The target is replication protein A 14 kDa subunit-like, from Centruroides.

Target sequence: MDGYSNQTTKYRINGTLLPQYQGKNVCLLGYVIQRDPNGMSFKLKASDNQIVVIQMKEPIQDSLEGLVEVQGTVTPRNSVLCDHYIEFPTDMASNFDANLYNEAVQLMARYPNYYITF

Starting binder: SRRRFRFVFSFGGGYNMFELAVIVVVVARARASASPSGRAKLREYLERLKAFYREVDESDELDEEEKEEIKSFFERVIRQLEKVL

Structure prediction before any mutation:
Amino acid sequence: MDGYSNQTTKYRINGTLLPQYQGKNVCLLGYVIQRDPNGMSFKLKASDNQIVVIQMKEPIQDSLEGLVEVQGTVTPRNSVLCDHYIEFPTDMASNFDANLYNEAVQLMARYPNYYITF
Amino acid sequence: SRRRFRFVFSFGGGYNMFELAVIVVVVARARASASPSGRAKLREYLERLKAFYREVDESDELDEEEKEEIKSFFERVIRQLEKVL
């Protein structure tokens, strides 16, 4: 166990920020807009309307649609290699305000020290 | 790795206040009428957002432009949340 490493930092970003986070662990929230037939990748429309390619480590077996948060690592090609994804229920997806969320992402980038512990 | 969203899991540990604000609005809009305990929990989060707004307003570390930027965001979030609670 590496007690001095900040190995679990996950940056909540949008599509525009991807080049600045290459090699880092990120959280990327958006709407699924396309799946490759082989299940090894899909496209996510991020909160700033940028289209991001999500690379899977294993083929997607189930349907995947709607609002999804991808947690993974930004690749040198500015895709995200997915470790985990979270599907939001339809009622939450239909109430999601992408513009407000994107503003929050931009503020988090400018003011990274404004957090609380529960 | 497929996971389903759960409100409690999203708010564990240390969260950025901007992230918290947006997620609370989404949850409130989707689930505000689901139960009295759910509404009470969301009102608790509303009060925490208002407390954070005051901390920003009273900060010695932020200049006026920074304060207005952050406060403007939280004013909109709080207003939206109050509309559904």

All structures and binding effects described here are computed, not measured.

## Step 1: position 30

Q: The binder's loop residue Ala30 rests against target Asp91 and Met92. What does changing alanine 30 to serine do?

A: Computed binding holds steady, so the starting design remains the template. Ser30 touches only Asp91, and binder Arg29 loses its hydrogen bond to target Asn95. A small polar residue seems tolerable here.

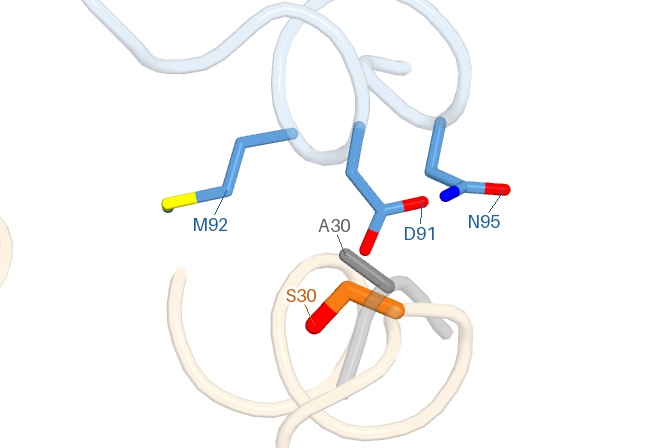
Alanine 30 to serine near target Asp91, Met92 and Asn95, with the old side chain gray, the new one orange and target residues blue. Here and below, any dashes link polar atoms that lie close in one sampled model; the description keeps to bonds found in a majority of the models.

## Step 2: position 2

Q: In the binder's first strand, Arg2 forms salt bridges with target Asp62 and Glu87 and lies against Tyr85. How does arginine 2 to glutamine fare?

A: It is expected to hurt and is dropped. Gln2 finds no stable partner, and the strand loses its backbone hydrogen bonds to Tyr85. Positive charge probably helps hold it beside this acidic patch.

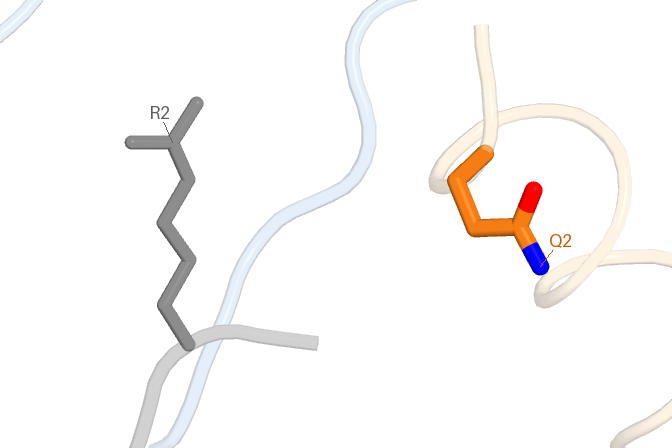
Arginine 2 to glutamine, with the old binder overlaid on the new pose and no target residue near enough to draw.

## Step 3: positions 15, 29 and 70

Q: Binder Tyr15 and Arg29, both in loops, hydrogen-bond with the backbone of target Ile116 and Asn95 respectively, and helical Ile70 touches Tyr111. What follows from tyrosine 15 to valine, arginine 29 to valine and isoleucine 70 to asparagine?

A: Computed binding goes down sharply, and the template stays. The binder shifts, putting Val15 against target Tyr114 and Tyr115, Val29 against Met92 and Phe96, and Asn70 against Leu107, Tyr111 and Tyr115. Lost backbone bonds or a polar amide among greasy neighbors could be responsible.

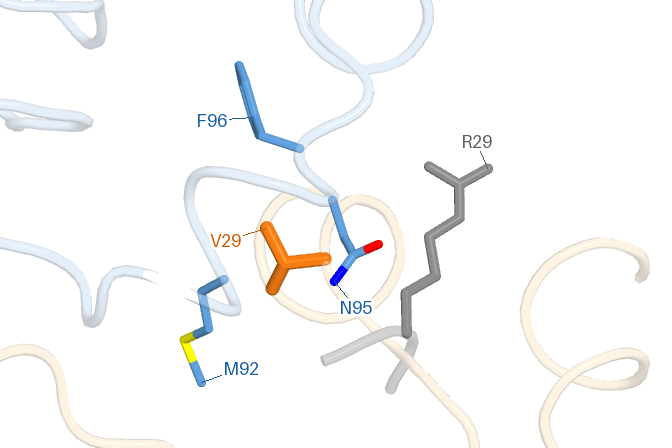
Arginine 29 to valine near target Met92, Asn95 and Phe96, with the old binder overlaid on the new pose.

## Step 4: positions 1, 5 and 73

Q: Binder Ser1 pairs with the backbone of target Tyr85, Phe5 nestles among Ile86, Phe88, Pro89 and Met92, and Phe73 covers Leu100, Glu103, Ala104 and Leu107. What about serine 1 to asparagine, phenylalanine 5 to leucine and phenylalanine 73 to glutamate?

A: The variant is far inferior by the score and is discarded. It cannot be placed reliably on the target. Putting a charge on the mostly hydrophobic patch under binder position 73 is one plausible cause.

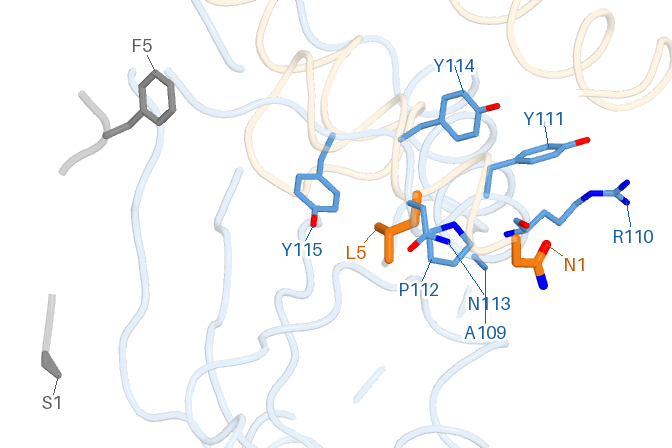
Phenylalanine 5 to leucine and serine 1 to asparagine, overlaid on the earlier pose, with target residues Ala109 through Tyr115.

## Step 5: positions 3, 27 and 29

Q: Binder Arg3 touches target His84 and pairs with the backbone of Tyr85 and Glu87, Val27 meets Met92, and Arg29 holds Asn95. What comes of arginine 3 to glutamate, valine 27 to phenylalanine and arginine 29 to leucine?

A: Together they are expected to hurt, and none is kept. Glu3 and Phe27 make no lasting contact, while Leu29 only grazes target Asn95 and Asp97. Strand pairing is lost, perhaps because the acidic target strand repels glutamate.

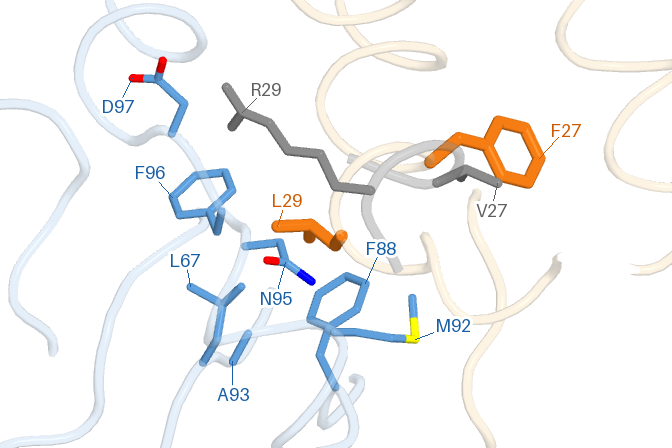
Arginine 29 to leucine and valine 27 to phenylalanine near target Phe88, Met92, Asn95 and Asp97, with the old binder overlaid on the new pose.

## Step 6: positions 2, 66 and 73

Q: Binder Arg2 bridges target Asp62 and Glu87, Glu66 leans on Tyr111, and Phe73 covers the patch around Leu100. How do arginine 2 to tyrosine, glutamate 66 to arginine and phenylalanine 73 to alanine do?

A: A large loss of binding is predicted, so the template stands. No trustworthy pose emerges. As in step 4, binder Phe73 is gone, suggesting its ring matters, though losing Arg2 may also contribute.

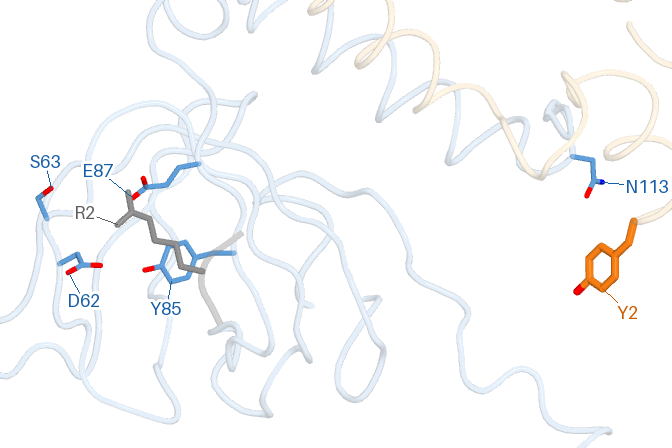
Arginine 2 to tyrosine, overlaid on the earlier pose, near target Asp62, Ser63, Tyr85 and Glu87.

## Step 7: positions 4, 48 and 70

Q: Binder Arg4 skims target Ile86 and Glu87, while helical Arg48 and Ile70 touch Phe118 and Tyr111 respectively. What is the effect of arginine 4 to isoleucine, arginine 48 to asparagine and isoleucine 70 to leucine?

A: Computed binding goes down, and the set is rejected. In a shifted pose, Leu70 reaches target Leu107, Tyr111 and Tyr114, Ile4 brushes Tyr114, and Asn48 has no steady partner. The shorter asparagine may be unable to reach target Phe118.

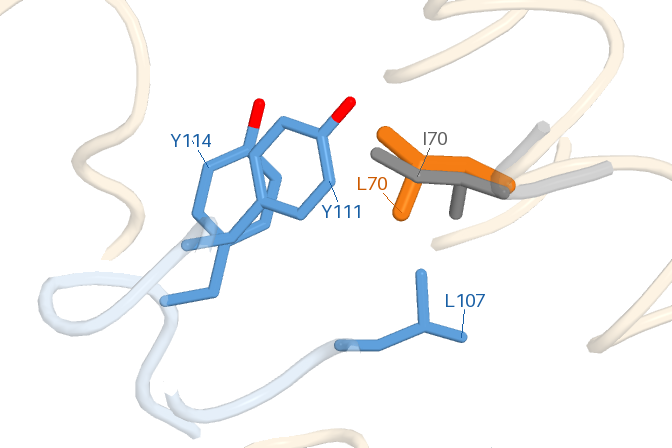
Isoleucine 70 to leucine beside target Leu107, Tyr111 and Tyr114.

## Step 8: positions 15, 18 and 30

Q: Binder Tyr15 bonds to target Ile116, Phe18 in the first helix sits among Ala104, Leu107, Met108 and Tyr111, and Ala30 meets Asp91 and Met92. What happens with tyrosine 15 to histidine, phenylalanine 18 to tryptophan and alanine 30 to glycine?

A: By the score this variant is inferior, and the template is unchanged. Trp18 gains a hydrogen bond to target Tyr114 but leaves Ala104, and His15 and Gly30 make only glancing contact. The larger ring may disturb nearby backbone pairing, since binder Met17 loses its bond to Tyr114.

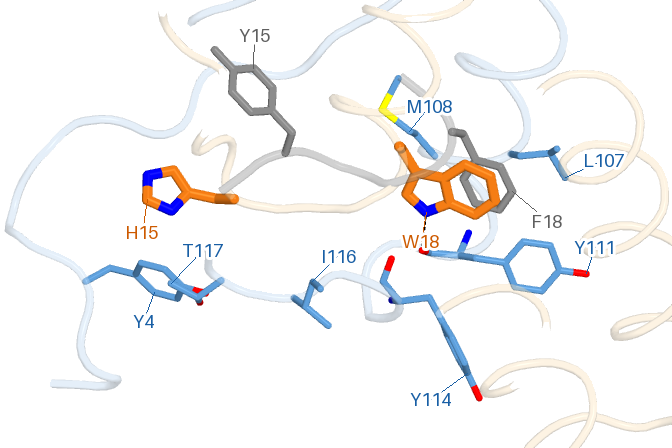
Phenylalanine 18 to tryptophan and tyrosine 15 to histidine near target Leu107, Met108, Tyr111, Tyr114 and Ile116.

## Step 9: positions 18, 31 and 66

Q: Binder Phe18 occupies that same site, loop residue Arg31 forms a salt bridge with target Asp91, and Glu66 touches Tyr111. Where do phenylalanine 18 to leucine, arginine 31 to serine and glutamate 66 to lysine lead?

A: They are expected to hurt badly and are abandoned. The pose moves, Leu18 keeps only target Leu107 and Met108, Ser31 loses the salt bridge, and Lys66 still touches Tyr111. With step 8, this hints that phenylalanine best fits binder position 18, though neither step isolates it.

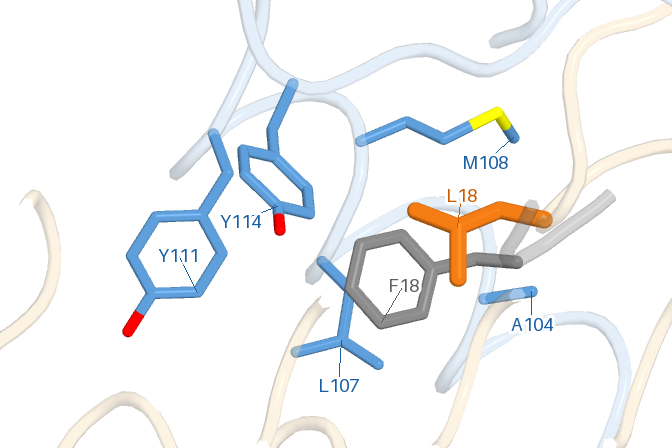
Phenylalanine 18 to leucine among target Ala104, Leu107, Met108, Tyr111 and Tyr114.

## Step 10: position 52

Q: In the binder's second helix, Phe52 lies against target Tyr114. What does phenylalanine 52 to leucine do?

A: Computed binding goes up, and this becomes the template. Leu52 meets target Ile116 instead, and as the binder shifts, its Val22 reaches target Arg12 and Met108, while some first-strand contacts loosen. The smaller side chain may let the binder settle more comfortably.

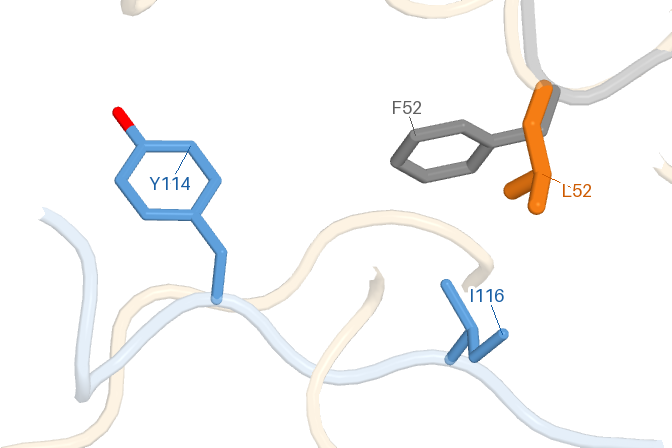
Phenylalanine 52 to leucine beside target Tyr114 and Ile116.

## Step 11: position 66

Q: Glu66, in the binder's third helix, rests on target Tyr111. How does glutamate 66 to aspartate compare?

A: The score rates the two about equal, so glutamate stays. Asp66 keeps the contact and adds a hydrogen bond to Tyr111, which may count for little if water can serve as well.

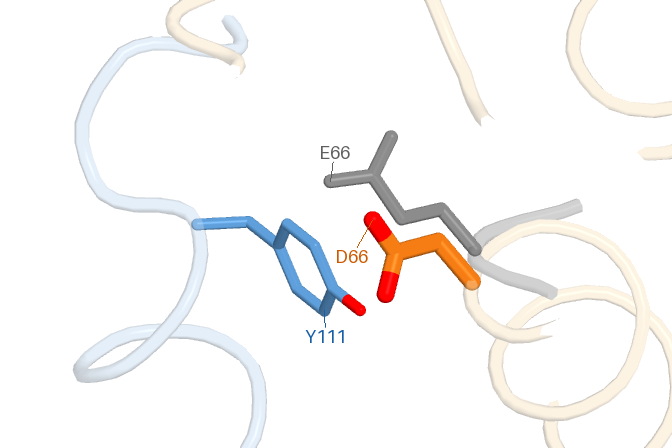
Glutamate 66 to aspartate beside target Tyr111.

## Step 12: positions 13, 25 and 30

Q: Binder Gly13 sits in a loop with no regular partner, helical Val25 touches target Asp97, Leu100 and Tyr101, and Ala30 meets Asp91 and Met92. What about glycine 13 to glutamate, valine 25 to isoleucine and alanine 30 to serine?

A: The combination is expected to help, and all three mutations enter the template. Ile25 lies on target Leu100 and Tyr101, Ser30 touches Met92, and Glu13 stays free. The pose shifts and the first strand regains its contacts with target Asp62 and Tyr85. Fuller hydrophobic packing by isoleucine is plausible, but no single mutation can take the credit.

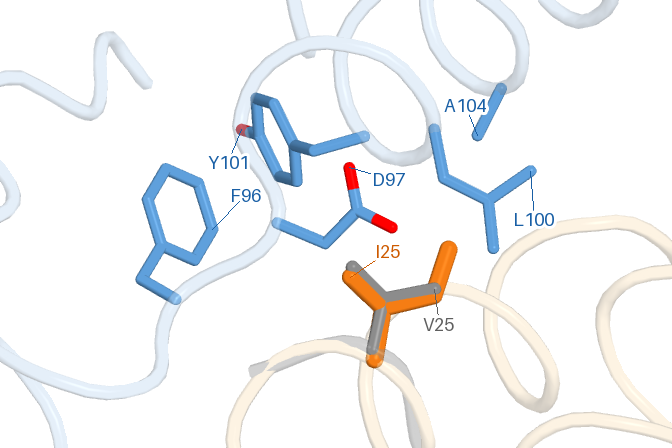
Valine 25 to isoleucine near target Phe96, Asp97, Leu100, Tyr101 and Ala104.

## Step 13: positions 9, 11 and 15

Q: Among the binder's loop residues, Phe9 has no steady partner, Phe11 touches target Phe118, and Tyr15 contacts Ile116 and Phe118. What results from phenylalanine 9 to methionine, phenylalanine 11 to leucine and tyrosine 15 to arginine?

A: Little change in binding is predicted, and the template is retained. Met9 and Leu11 do not engage the target, but Arg15 preserves the backbone bond to target Ile116. That bond, absent with valine and histidine, may matter more than the ring.

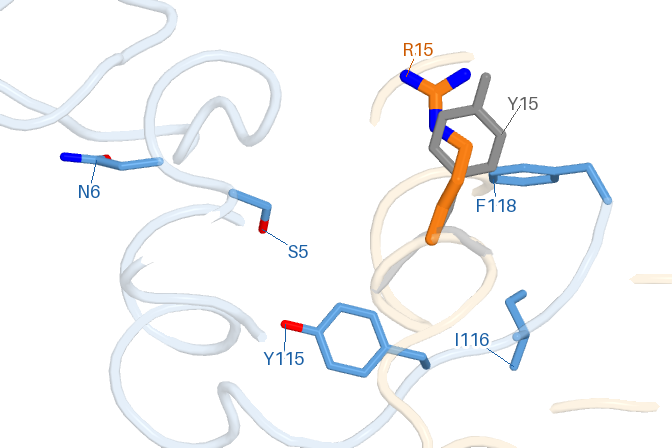
Tyrosine 15 to arginine near target Ser5, Asn6, Tyr115, Ile116 and Phe118.

## Step 14: positions 25, 69 and 77

Q: Binder Ile25 covers target Leu100 and Tyr101, Val77 touches Leu100, and Glu69 lies on Leu107, forms a salt bridge with Arg110 and hydrogen-bonds to Tyr111. How do isoleucine 25 to threonine, glutamate 69 to phenylalanine and valine 77 to leucine fare?

A: Computed binding goes down steeply, and none is adopted. Thr25 keeps only target Leu100, Phe69 only Leu107, and Leu77 scarcely reaches Leu100. Thinner hydrophobic cover and lost polar bonds probably both contribute.

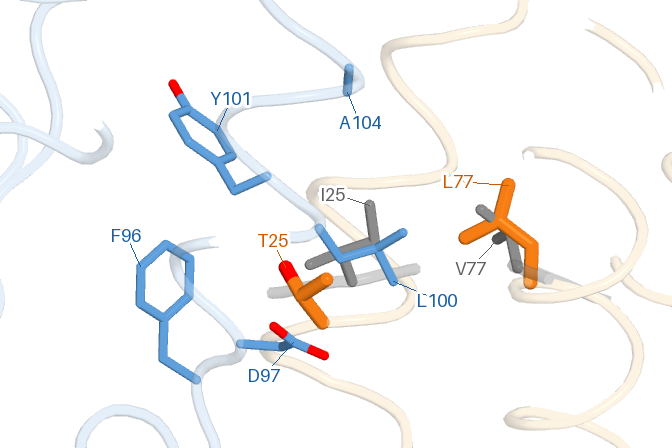
Isoleucine 25 to threonine and valine 77 to leucine near target Phe96, Asp97, Leu100, Tyr101 and Ala104.

## Step 15: positions 23, 52 and 66

Q: Binder Ile23, Leu52 and Glu66 touch target Tyr4, Ile116 and Tyr111 respectively. What follows from isoleucine 23 to valine, leucine 52 to isoleucine and glutamate 66 to aspartate?

A: They are expected to make little difference, so the template stays. Val23 loses target Tyr4, Ile52 adds Phe118, and Asp66 again hydrogen-bonds to Tyr111. These conservative swaps may be individually minor or may cancel out.

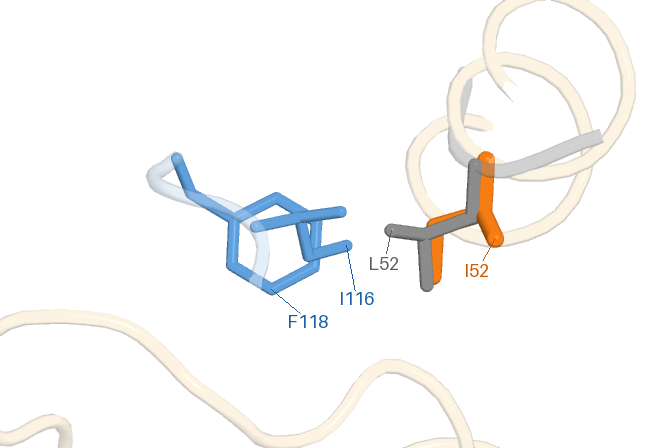
Leucine 52 to isoleucine beside target Ile116 and Phe118.

## Step 16: position 4

Q: Arg4, in the binder's first strand, lightly brushes target Glu87. What does arginine 4 to phenylalanine do?

A: Computed binding stays level, and arginine is kept. Phe4 has no stable partner, and binder Ser1 and Arg2 lose their contacts with target Tyr85, with Arg2 also releasing Asp62. The contacts do not explain why this costs so little.

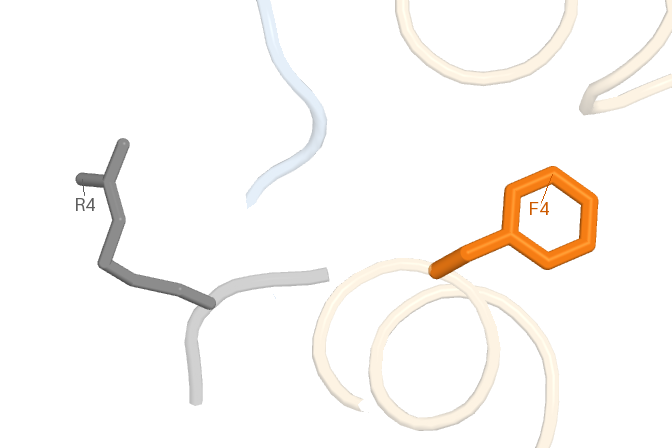
Arginine 4 to phenylalanine, with the old binder overlaid on the new pose and no target residue near enough to draw.

## What the target wants

The best design comes from step 12 and carries phenylalanine 52 to leucine, glycine 13 to glutamate, valine 25 to isoleucine and alanine 30 to serine. It is far superior to the start by the score, with a confidently predicted interface.

Final binder: SRRRFRFVFSFGEGYNMFELAVIVIVVARSRASASPSGRAKLREYLERLKALYREVDESDELDEEEKEEIKSFFERVIRQLEKVL

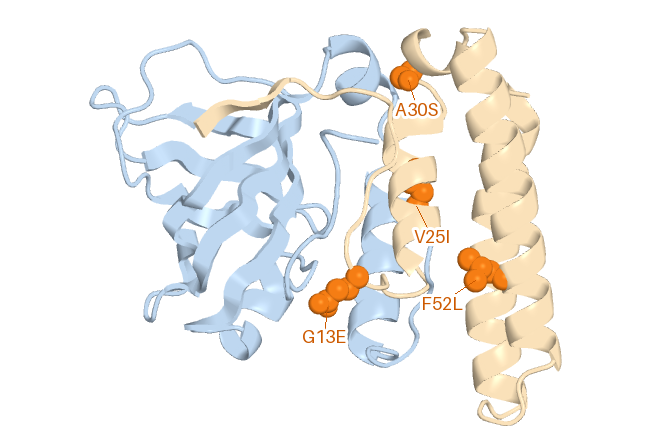
The final complex, with the target pale blue, the binder pale orange and side chains that differ from the start as orange spheres.

The predictions favor a binder strand paired with target Tyr85 and Glu87, with arginine at binder position 2 facing the acidic patch and Phe5 against target Ile86, Phe88 and Met92. They favor hydrophobic cover along the target helix from Leu100 to Met108, supplied by binder Phe18, Val22, Ile25, Phe73 and Val77, with binder Glu69 and Arg76 meeting target Arg110 and Glu103. Near the target's tail, they favor backbone bonds from binder positions 15 and 17 and a branched aliphatic residue at 52.

The clearest thing to avoid is removing the charge of binder Arg2. Combined mutations also argue, less directly, against resizing binder Phe18, replacing Phe73, Arg29 or Glu69, and putting polar side chains at 25 or 70.